Target, acyl carrier protein from Eubacteriales: MILAKIKKIVDQQFIYEGELNERTKVIDDLGADSLDIPVMVNAIEDEFAIAISNEELFKIRTIGDLMNIIQDKIPEGMNYGKC

Starting nanobody binder, numbered sequentially along its chain: EVQLVESGGGLVQPGGSLRLSCAASGFTISDYSMSWVRQAPGKGLEWIGRIKRGGRINYNPSLKSLVTISRDNSKNTLYLQMNSLRAEDTATYYCARSEPLTEDWYYRYAYLTVYWGQGTTVTVSS

Backbone model:
Amino acid sequence: MILAKIKKIVDQQFIYEGELNERTKVIDDLGADSLDIPVMVNAIEDEFAIAISNEELFKIRTIGDLMNIIQDKIPEGMNYGKC
Amino acid sequence: EVQLVESGGGLVQPGGSLRLSCAASGFTISDYSMSWVRQAPGKGLEWIGRIKRGGRINYNPSLKSLVTISRDNSKNTLYLQMNSLRAEDTATYYCARSEPLTEDWYYRYAYLTVYWGQGTTVTVSS
């Protein structure tokens, strides 16, 4: 569910090989450059209605890291239909 | 100093075409990854596409059939060709230069350096 929303965003911005999963490296596997990081994070902030600080941004090495940041910032039991 | 100046925006009718230019100075565009990004009024940034150092071009899949990115290295200029324009393509269009990253970026505390132009506005209206 979180991963599926991340995949939608990643597919709009990156051309990559293989499956997207929590071990996927943003730089080495997705080929992110200095523009890709803030654009992806902005899309994530909009999708989940959260704020990701610059300190947190520099800790995002894998999609799993991103998922953890999102999980810590959204309400528990996110299966209800929020936008 | 690094400068990017977009031009070619303006008013265009629906169904029309427009070519935007991004003149670069202070660096050689073929040495860097160059991108087009747009922002519609009241909305966030939307990535359009990128041309990498080696000339490989990647596009936002939802825009791929409408746009073409190219560059002329002799003029140090990036282009965005847009076709079959619609009202929803009304936006400010920016070109940007980005820097490659490696996994040691996290260790070295590297900055996220992006150079942006000031943008050029496209209005699609009858």

Every structure and outcome here is inferred from computational predictions, not measured.

## Valine at 101

The binder's Leu101, in the CDR3 loop, nestles against target Ile27, Asp33, Ser34 and Ile37. Would p.Leu101Val count as an affinity-maturing change?

No, it erodes predicted affinity, and the starting design remains the running best. No reliable bound arrangement emerges, so we can only suppose that the shorter, branched valine fits this patch less well.

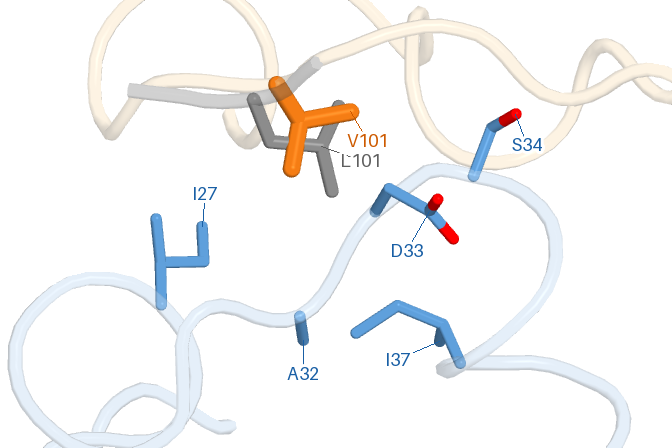
The p.Leu101Val site, with the old side chain gray, the new one orange, and target Ile27, Ala32, Asp33, Ser34 and Ile37 blue. Each close-up shows one of several predicted models, with close polar atoms joined by dashes; only those that persist from model to model count as bonds in the text.

## Serine at 108

Arg108, also in CDR3, has no lasting contact with the target. Does the p.Arg108Ser mutant bind less or more avidly than the running best?

More avidly, by prediction, and we carry it forward. Serine makes no lasting contact either, and binder Trp105 parts from target Ile27, so the contacts leave the gain unexplained.

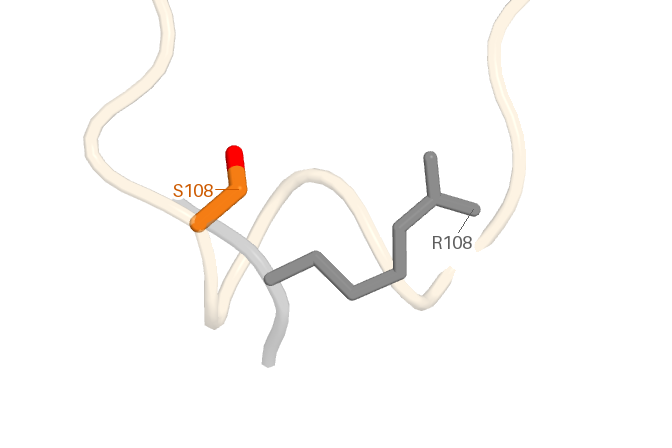
The p.Arg108Ser site, with no target residue near enough to draw.

## Proline at 109

Next door, binder Tyr109 only grazes target Phe58. How would you characterise the outcome of p.Tyr109Pro?

Modelled binding is impaired, so tyrosine stays. Proline has no stable partner, binder Gly44 loses its backbone hydrogen bond to target Asp46, and binder Glu103 leaves target Asp28. Removing the ring or constraining the backbone may shift how the nanobody sits.

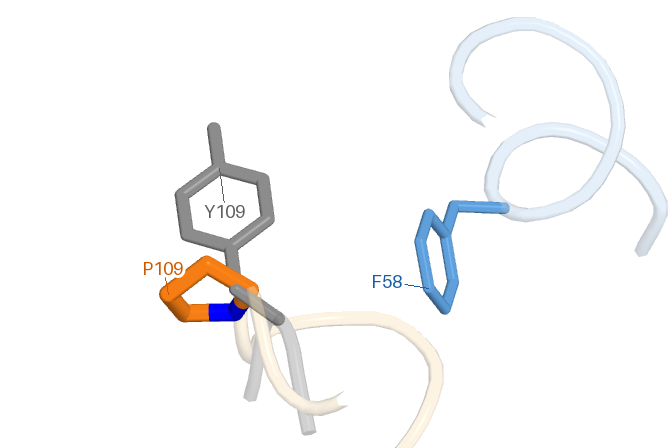
The p.Tyr109Pro substitution beside target Phe58.

## Lysine at 101

Return to binder Leu101, among target Ile27, Asp33, Ser34 and Ile37. True or false: p.Leu101Lys changes binding very little?

False; predicted binding deteriorates sharply, and we keep leucine. As with valine, no trustworthy pose appears. Despite the nearby aspartate, a charge is probably costly between two isoleucines, where leucine's shape and nonpolar surface both seem to matter.

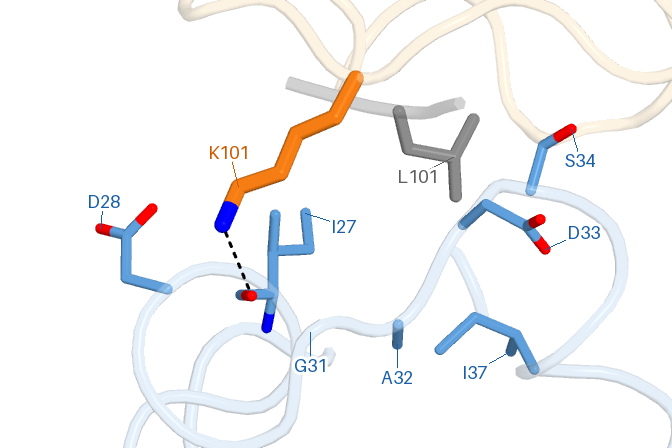
The p.Leu101Lys substitution among target residues including Ile27, Asp28, Asp33, Ser34 and Ile37.

## Valine at 110

Ala110 in CDR3 just brushes target Phe58. Can you tell me whether p.Ala110Val loses or gains affinity?

It gains predicted affinity and becomes the running best. Valine itself still only brushes that ring, but binder Tyr111 now rests against target Asn54 and Phe58. The benefit may be indirect, with the branched side chain settling its neighbour into place.

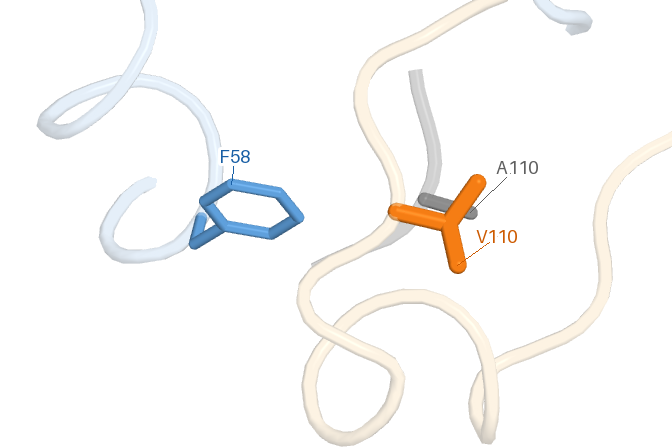
The p.Ala110Val substitution near target Phe58.

## Asparagine at 111

Take that neighbour, binder Tyr111, lying against target Asn54 and Phe58. Would p.Tyr111Asn mature affinity?

No, computed affinity falls steeply, and the mutant is set aside. Asparagine holds neither contact, and binder Tyr107 loses its hydrogen bond to target Arg61. New contacts elsewhere, with target Leu35 and Ile27, do not compensate. A small polar residue may support this stretch of loop poorly.

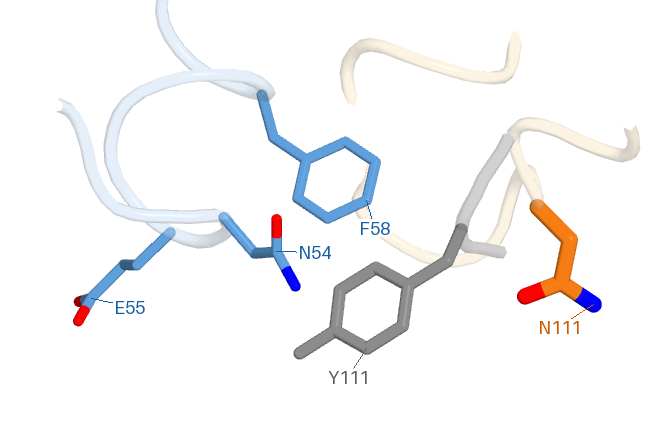
The p.Tyr111Asn substitution with target Asn54, Glu55 and Phe58.

## Histidine at 113

Thr113 in CDR3 hydrogen-bonds through its backbone to target Ser34. Does p.Thr113His bind less or more avidly than the running best?

Far less avidly in the prediction, so threonine stays. The backbone bond survives, but binder Tyr111 slips off target Asn54. Perhaps the bulkier histidine disturbs the loop around it.

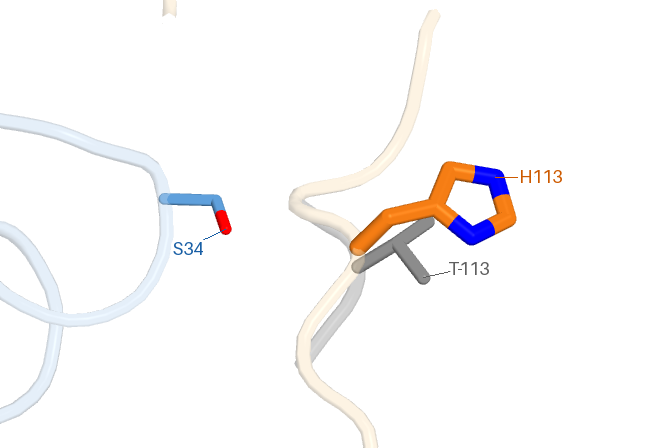
The p.Thr113His substitution beside target Ser34.

## Tryptophan at 58

Over in CDR2, binder Asn58 leans on target Ile15. How would you describe the outcome of p.Asn58Trp?

Predicted binding is impaired, and we leave this mutant behind. Yet tryptophan touches target Gln13, Phe14 and Ile15, and both it and binder Arg50 hydrogen-bond to the backbone of target Gln13. These added contacts do not explain the loss, though accommodating so large a ring may carry a cost.

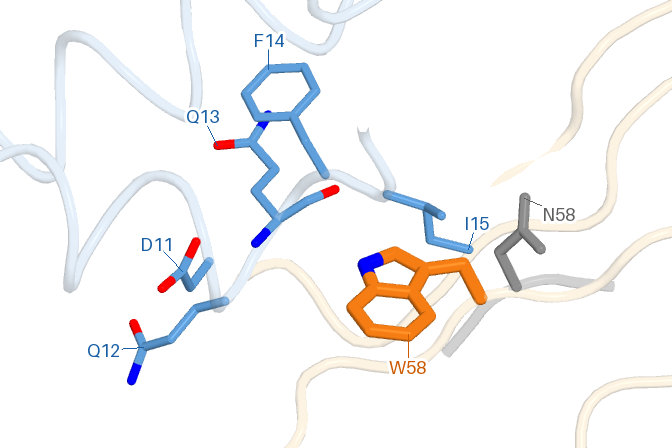
The p.Asn58Trp substitution alongside target Asp11 through Ile15.

## Phenylalanine at 112

Leu112 in CDR3 fits against target Ser34, Ile37 and Pro38, at the start of a helix. True or false: p.Leu112Phe makes little difference?

False; modelled binding deteriorates badly, and leucine is retained. Phenylalanine keeps target Ser34 and Pro38 but loses Ile37, while binder Ala96 picks up target Leu35. Both side chains are hydrophobic, so shape is the likely issue: a flat ring cannot fill space as leucine does.

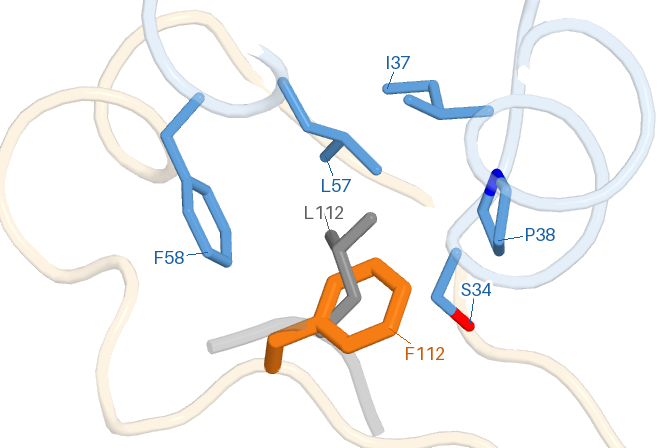
The p.Leu112Phe substitution with target Ser34, Ile37, Pro38, Leu57 and Phe58.

## Aspartate at 58, glutamate at 107

Binder Asn58 touches target Ile15, while Tyr107 in CDR3 lies against target Arg61 and hydrogen-bonds to it. Does p.Asn58Asp + p.Tyr107Glu lose or gain affinity?

It gains computed affinity, and both substitutions join the running best. Asp58 still touches target Ile15, Glu107 forms a salt bridge with target Arg61, and binder Asn60 gains a hydrogen bond to the backbone of target Gln12. Pairing opposite charges is a plausible reason, but the substitutions arrive together, so neither can claim the credit.

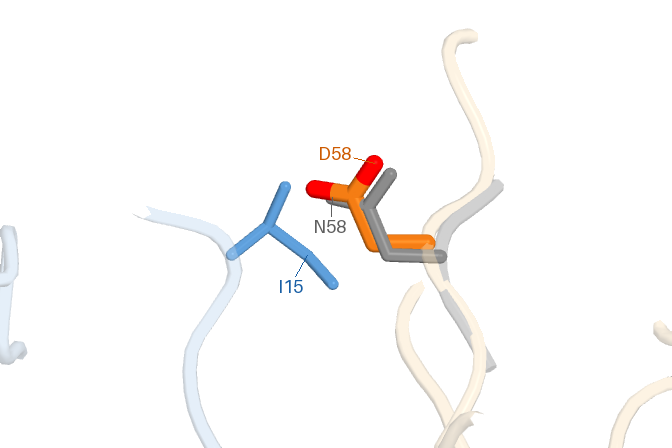
The p.Asn58Asp substitution beside target Ile15.

## Glycine at 109

In this running best, binder Tyr109 rests against target Phe58. Would you call p.Tyr109Gly affinity-maturing?

No, it severely erodes predicted affinity and is dropped. Glycine loses the contact, binder Leu45 in the framework leaves target Val39 and Asn42, and the new bond from binder Asn60 disappears. Since flexible glycine and rigid proline both fare poorly, the missing aromatic ring is a likely common cause.

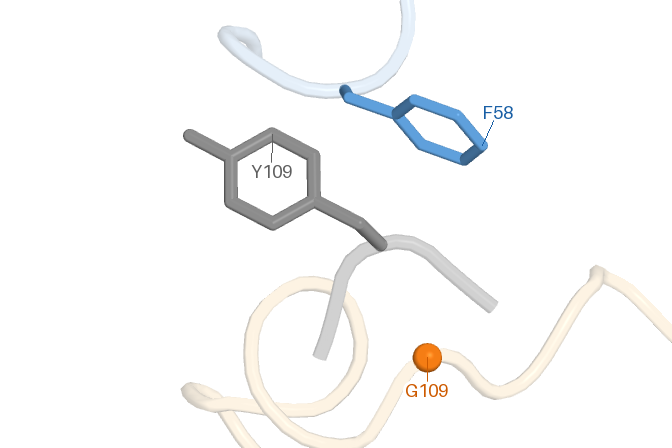
The p.Tyr109Gly substitution near target Phe58.

## Valine at 113

Binder Thr113 meets target Ser34 through a backbone hydrogen bond, and valine has almost threonine's shape. Is p.Thr113Val a less or more avid binder than the running best?

Much less avid, as modelled, so it is not adopted. The backbone bond persists, but binder Trp105 trades target Ile37 for Ile27, and binder Tyr106 loses both target Ile27 and its hydrogen bond to the Ile60 backbone. Threonine's hydroxyl may help organise this version of the loop.

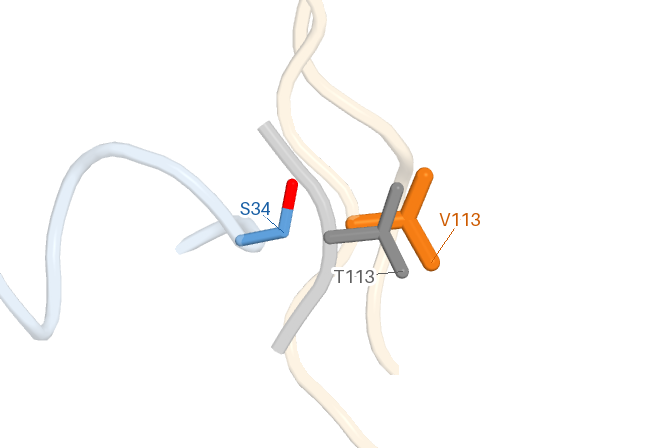
The p.Thr113Val substitution beside target Ser34.

## Proline at 111

Binder Tyr111 still lies against target Asn54 and Phe58. How would you characterise the effect of p.Tyr111Pro?

Predicted binding improves, giving a new running best. Proline only skims target Phe58, so tyrosine's contacts appear dispensable. Asparagine also gives them up and fares very poorly, which suggests that proline's restricted backbone holds a useful loop shape that asparagine cannot.

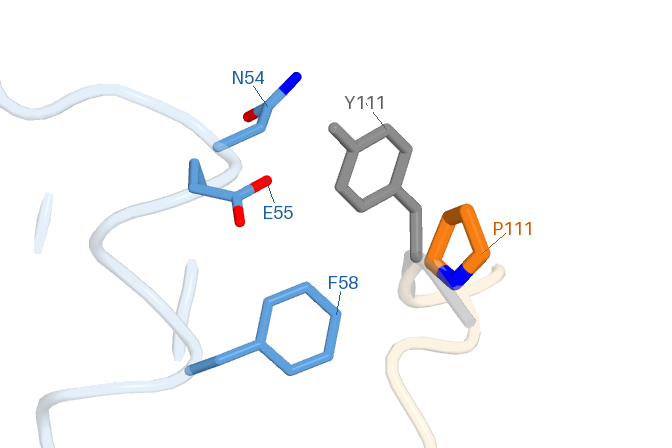
The p.Tyr111Pro substitution with target Asn54, Glu55 and Phe58.

## Proline at 105

Trp105 in CDR3 covers target Ile37, Leu57 and Phe58. True or false: p.Trp105Pro leaves binding much as it is?

False; computed binding deteriorates greatly, and tryptophan stays. Proline finds no lasting contact, and binder Tyr106 loses target Ile27 and Phe58. Other binder residues pick up those two, but apparently cannot replace a broad ring over this hydrophobic patch.

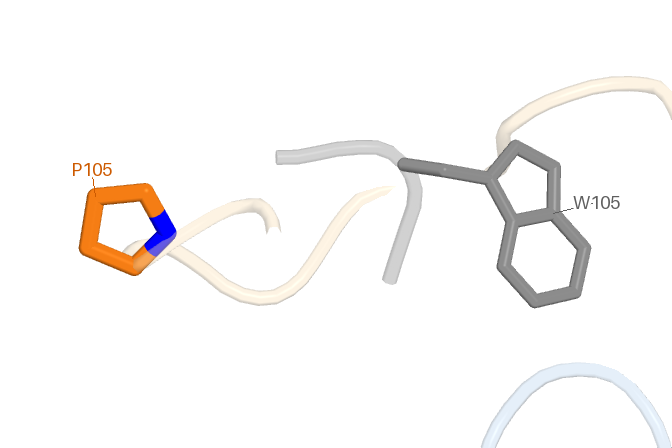
The p.Trp105Pro site, with the old binder overlaid on the new pose and no target residue near enough to draw.

## Valine at 113, with Pro111 present

Binder Thr113 keeps its backbone bond to target Ser34, now with proline two positions earlier. Could you say whether p.Thr113Val loses or gains affinity here?

The prediction shows neither clear gain nor loss, and threonine stays. Valine makes the same backbone bond. A substitution that is very costly with Tyr111 is thus tolerated with Pro111, perhaps because the stiffer loop depends less on the hydroxyl.

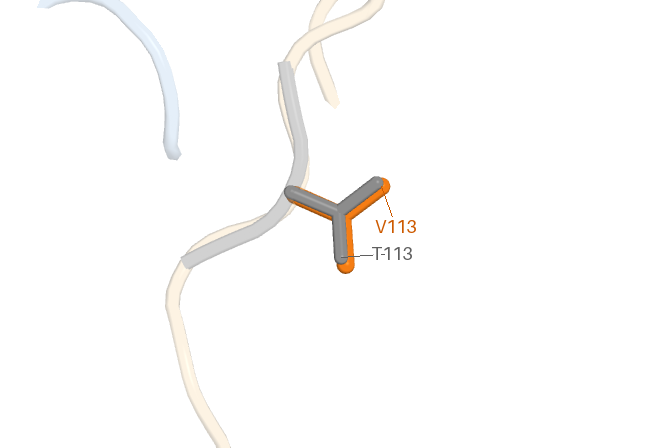
The p.Thr113Val site, with no target residue within drawing distance.

## Leucine at 29, valine at 113

Ile29 in CDR1 has no regular target partner, while binder Thr113 has its backbone bond to target Ser34. Would p.Ile29Leu + p.Thr113Val mature affinity?

No, predicted affinity stays about flat, and neither is kept. Leu29 also lacks a partner, and Val113 preserves the bond. A conservative swap outside the contact surface seems to add little to an already tolerated one.

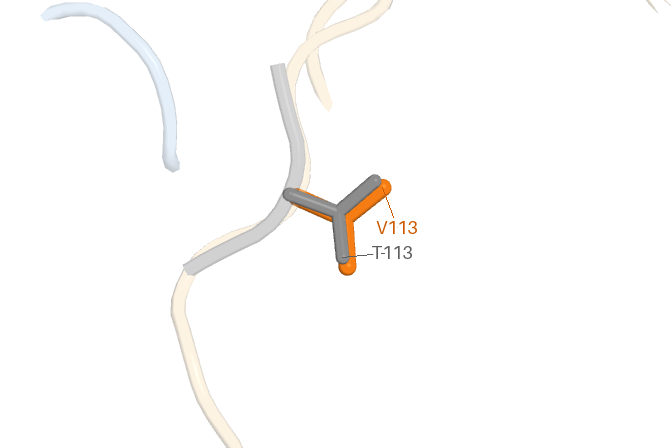
The p.Thr113Val site in the double mutant, with no target residue close enough to show.

## Tryptophan at 109

Binder Tyr109 now makes only glancing contact with target Phe58. Does p.Tyr109Trp bind less or more avidly than the running best?

About equally avidly, by prediction, so tyrosine remains. Tryptophan settles against target Glu55 and Phe58 without evident benefit. Set beside proline and glycine, this suggests that either large aromatic ring can do the job.

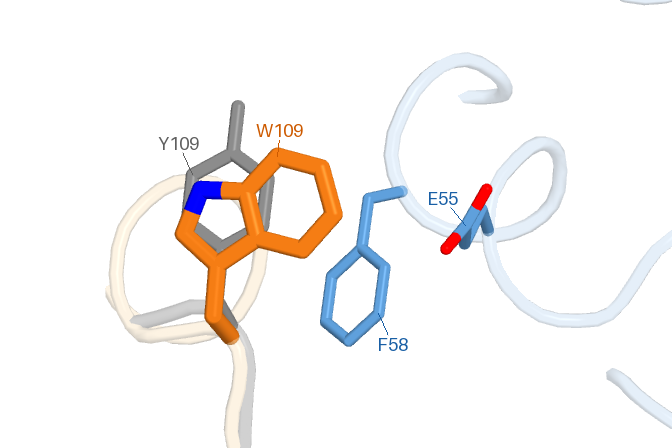
The p.Tyr109Trp substitution with target Glu55 and Phe58.

## Isoleucine at 99

Glu99 in CDR3 uses its backbone to hydrogen-bond with target Ser34. What outcome would you assign to p.Glu99Ile?

Modelled binding is impaired, and we keep glutamate. The backbone bonding is unchanged, so the contacts offer no explanation. A branched, nonpolar side chain may simply suit this part of the loop less well.

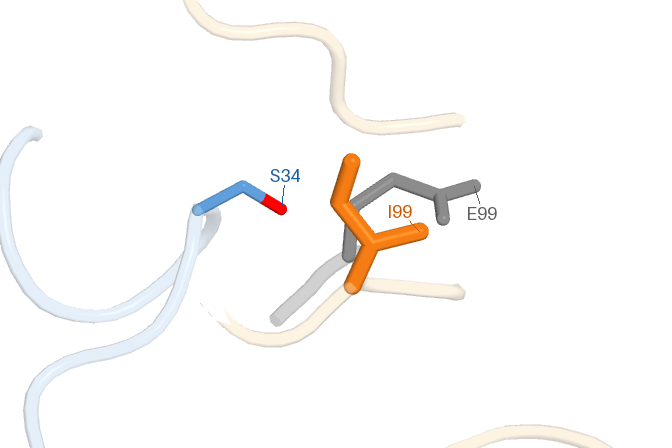
The p.Glu99Ile substitution beside target Ser34.

## Glutamine at 106, leucine at 110

Tyr106 in CDR3 spans target Ile27, Phe58, Ile60 and Arg61 and hydrogen-bonds to the Ile60 backbone, while binder Val110 grazes target Phe58. True or false: p.Tyr106Gln + p.Val110Leu changes binding very little?

False; predicted binding deteriorates steeply, and both are discarded. Gln106 keeps the hydrogen bond and target Arg61 but gives up the hydrophobic contacts, and Leu110 still only grazes target Phe58. Binder Glu103, Trp105 and Leu112 also lose contacts. The missing ring is a natural suspect, although this pair cannot isolate it.

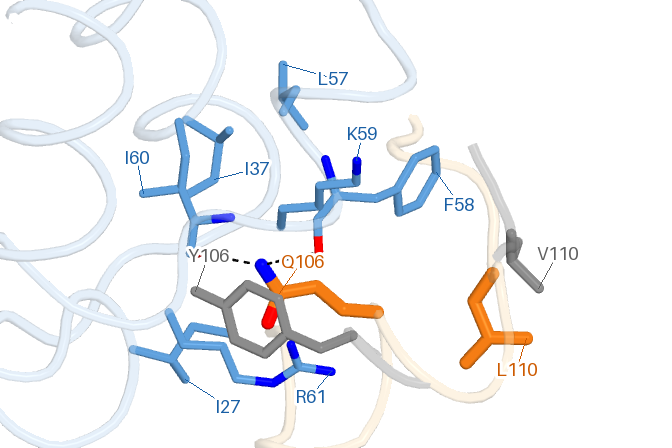
The p.Tyr106Gln + p.Val110Leu substitutions among target residues including Ile27, Phe58, Ile60 and Arg61.

## What this target wants

The overall best design carries p.Asn58Asp + p.Tyr107Glu + p.Arg108Ser + p.Ala110Val + p.Tyr111Pro. It is predicted to bind far better than the start, with a confidently modelled interface.

Its sequence: EVQLVESGGGLVQPGGSLRLSCAASGFTISDYSMSWVRQAPGKGLEWIGRIKRGGRIDYNPSLKSLVTISRDNSKNTLYLQMNSLRAEDTATYYCARSEPLTEDWYESYVPLTVYWGQGTTVTVSS

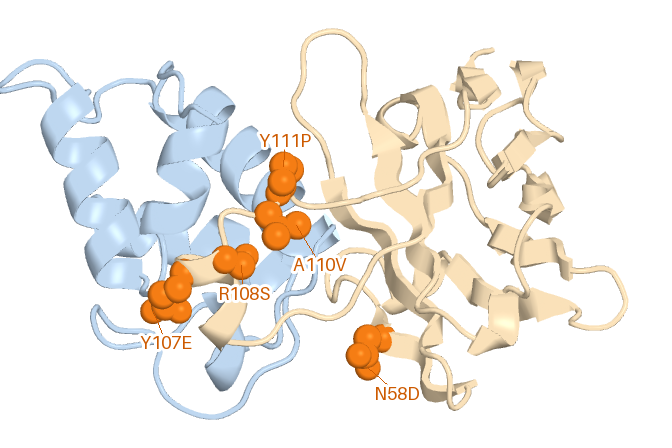
The whole final complex, with the target pale blue, the binder pale orange and side chains that differ from the start as orange spheres.

The predictions favour a CDR3 that covers the target's hydrophobic surface with well-fitted shapes: leucines at 101 and 112 around target Ser34, Trp105 over target Ile37, Leu57 and Phe58, and probably an aromatic ring at 106. Binder Val37, Val114 and Trp116 gather around target Leu35.

Polar contacts complete the fit. Binder Arg50 pairs with target Asp33 and Asp36, binder Glu107 pairs with target Arg61, and the backbones of binder Glu99 and Thr113 hold target Ser34. Positions with little direct contact matter too, possibly by shaping the loop: the predictions prefer serine at 108, an aromatic at 109, valine at 110 and proline at 111.

In the binder, they disfavour valine or lysine at 101, bulky rings at 58, 112 and 113, isoleucine at 99, asparagine at 111, and removal of the ring at 105 or 109. Valine at 113 is tolerated only once Pro111 is present. Extra contacts alone do not ensure better predicted binding, so judge each substitution in the loop that carries it.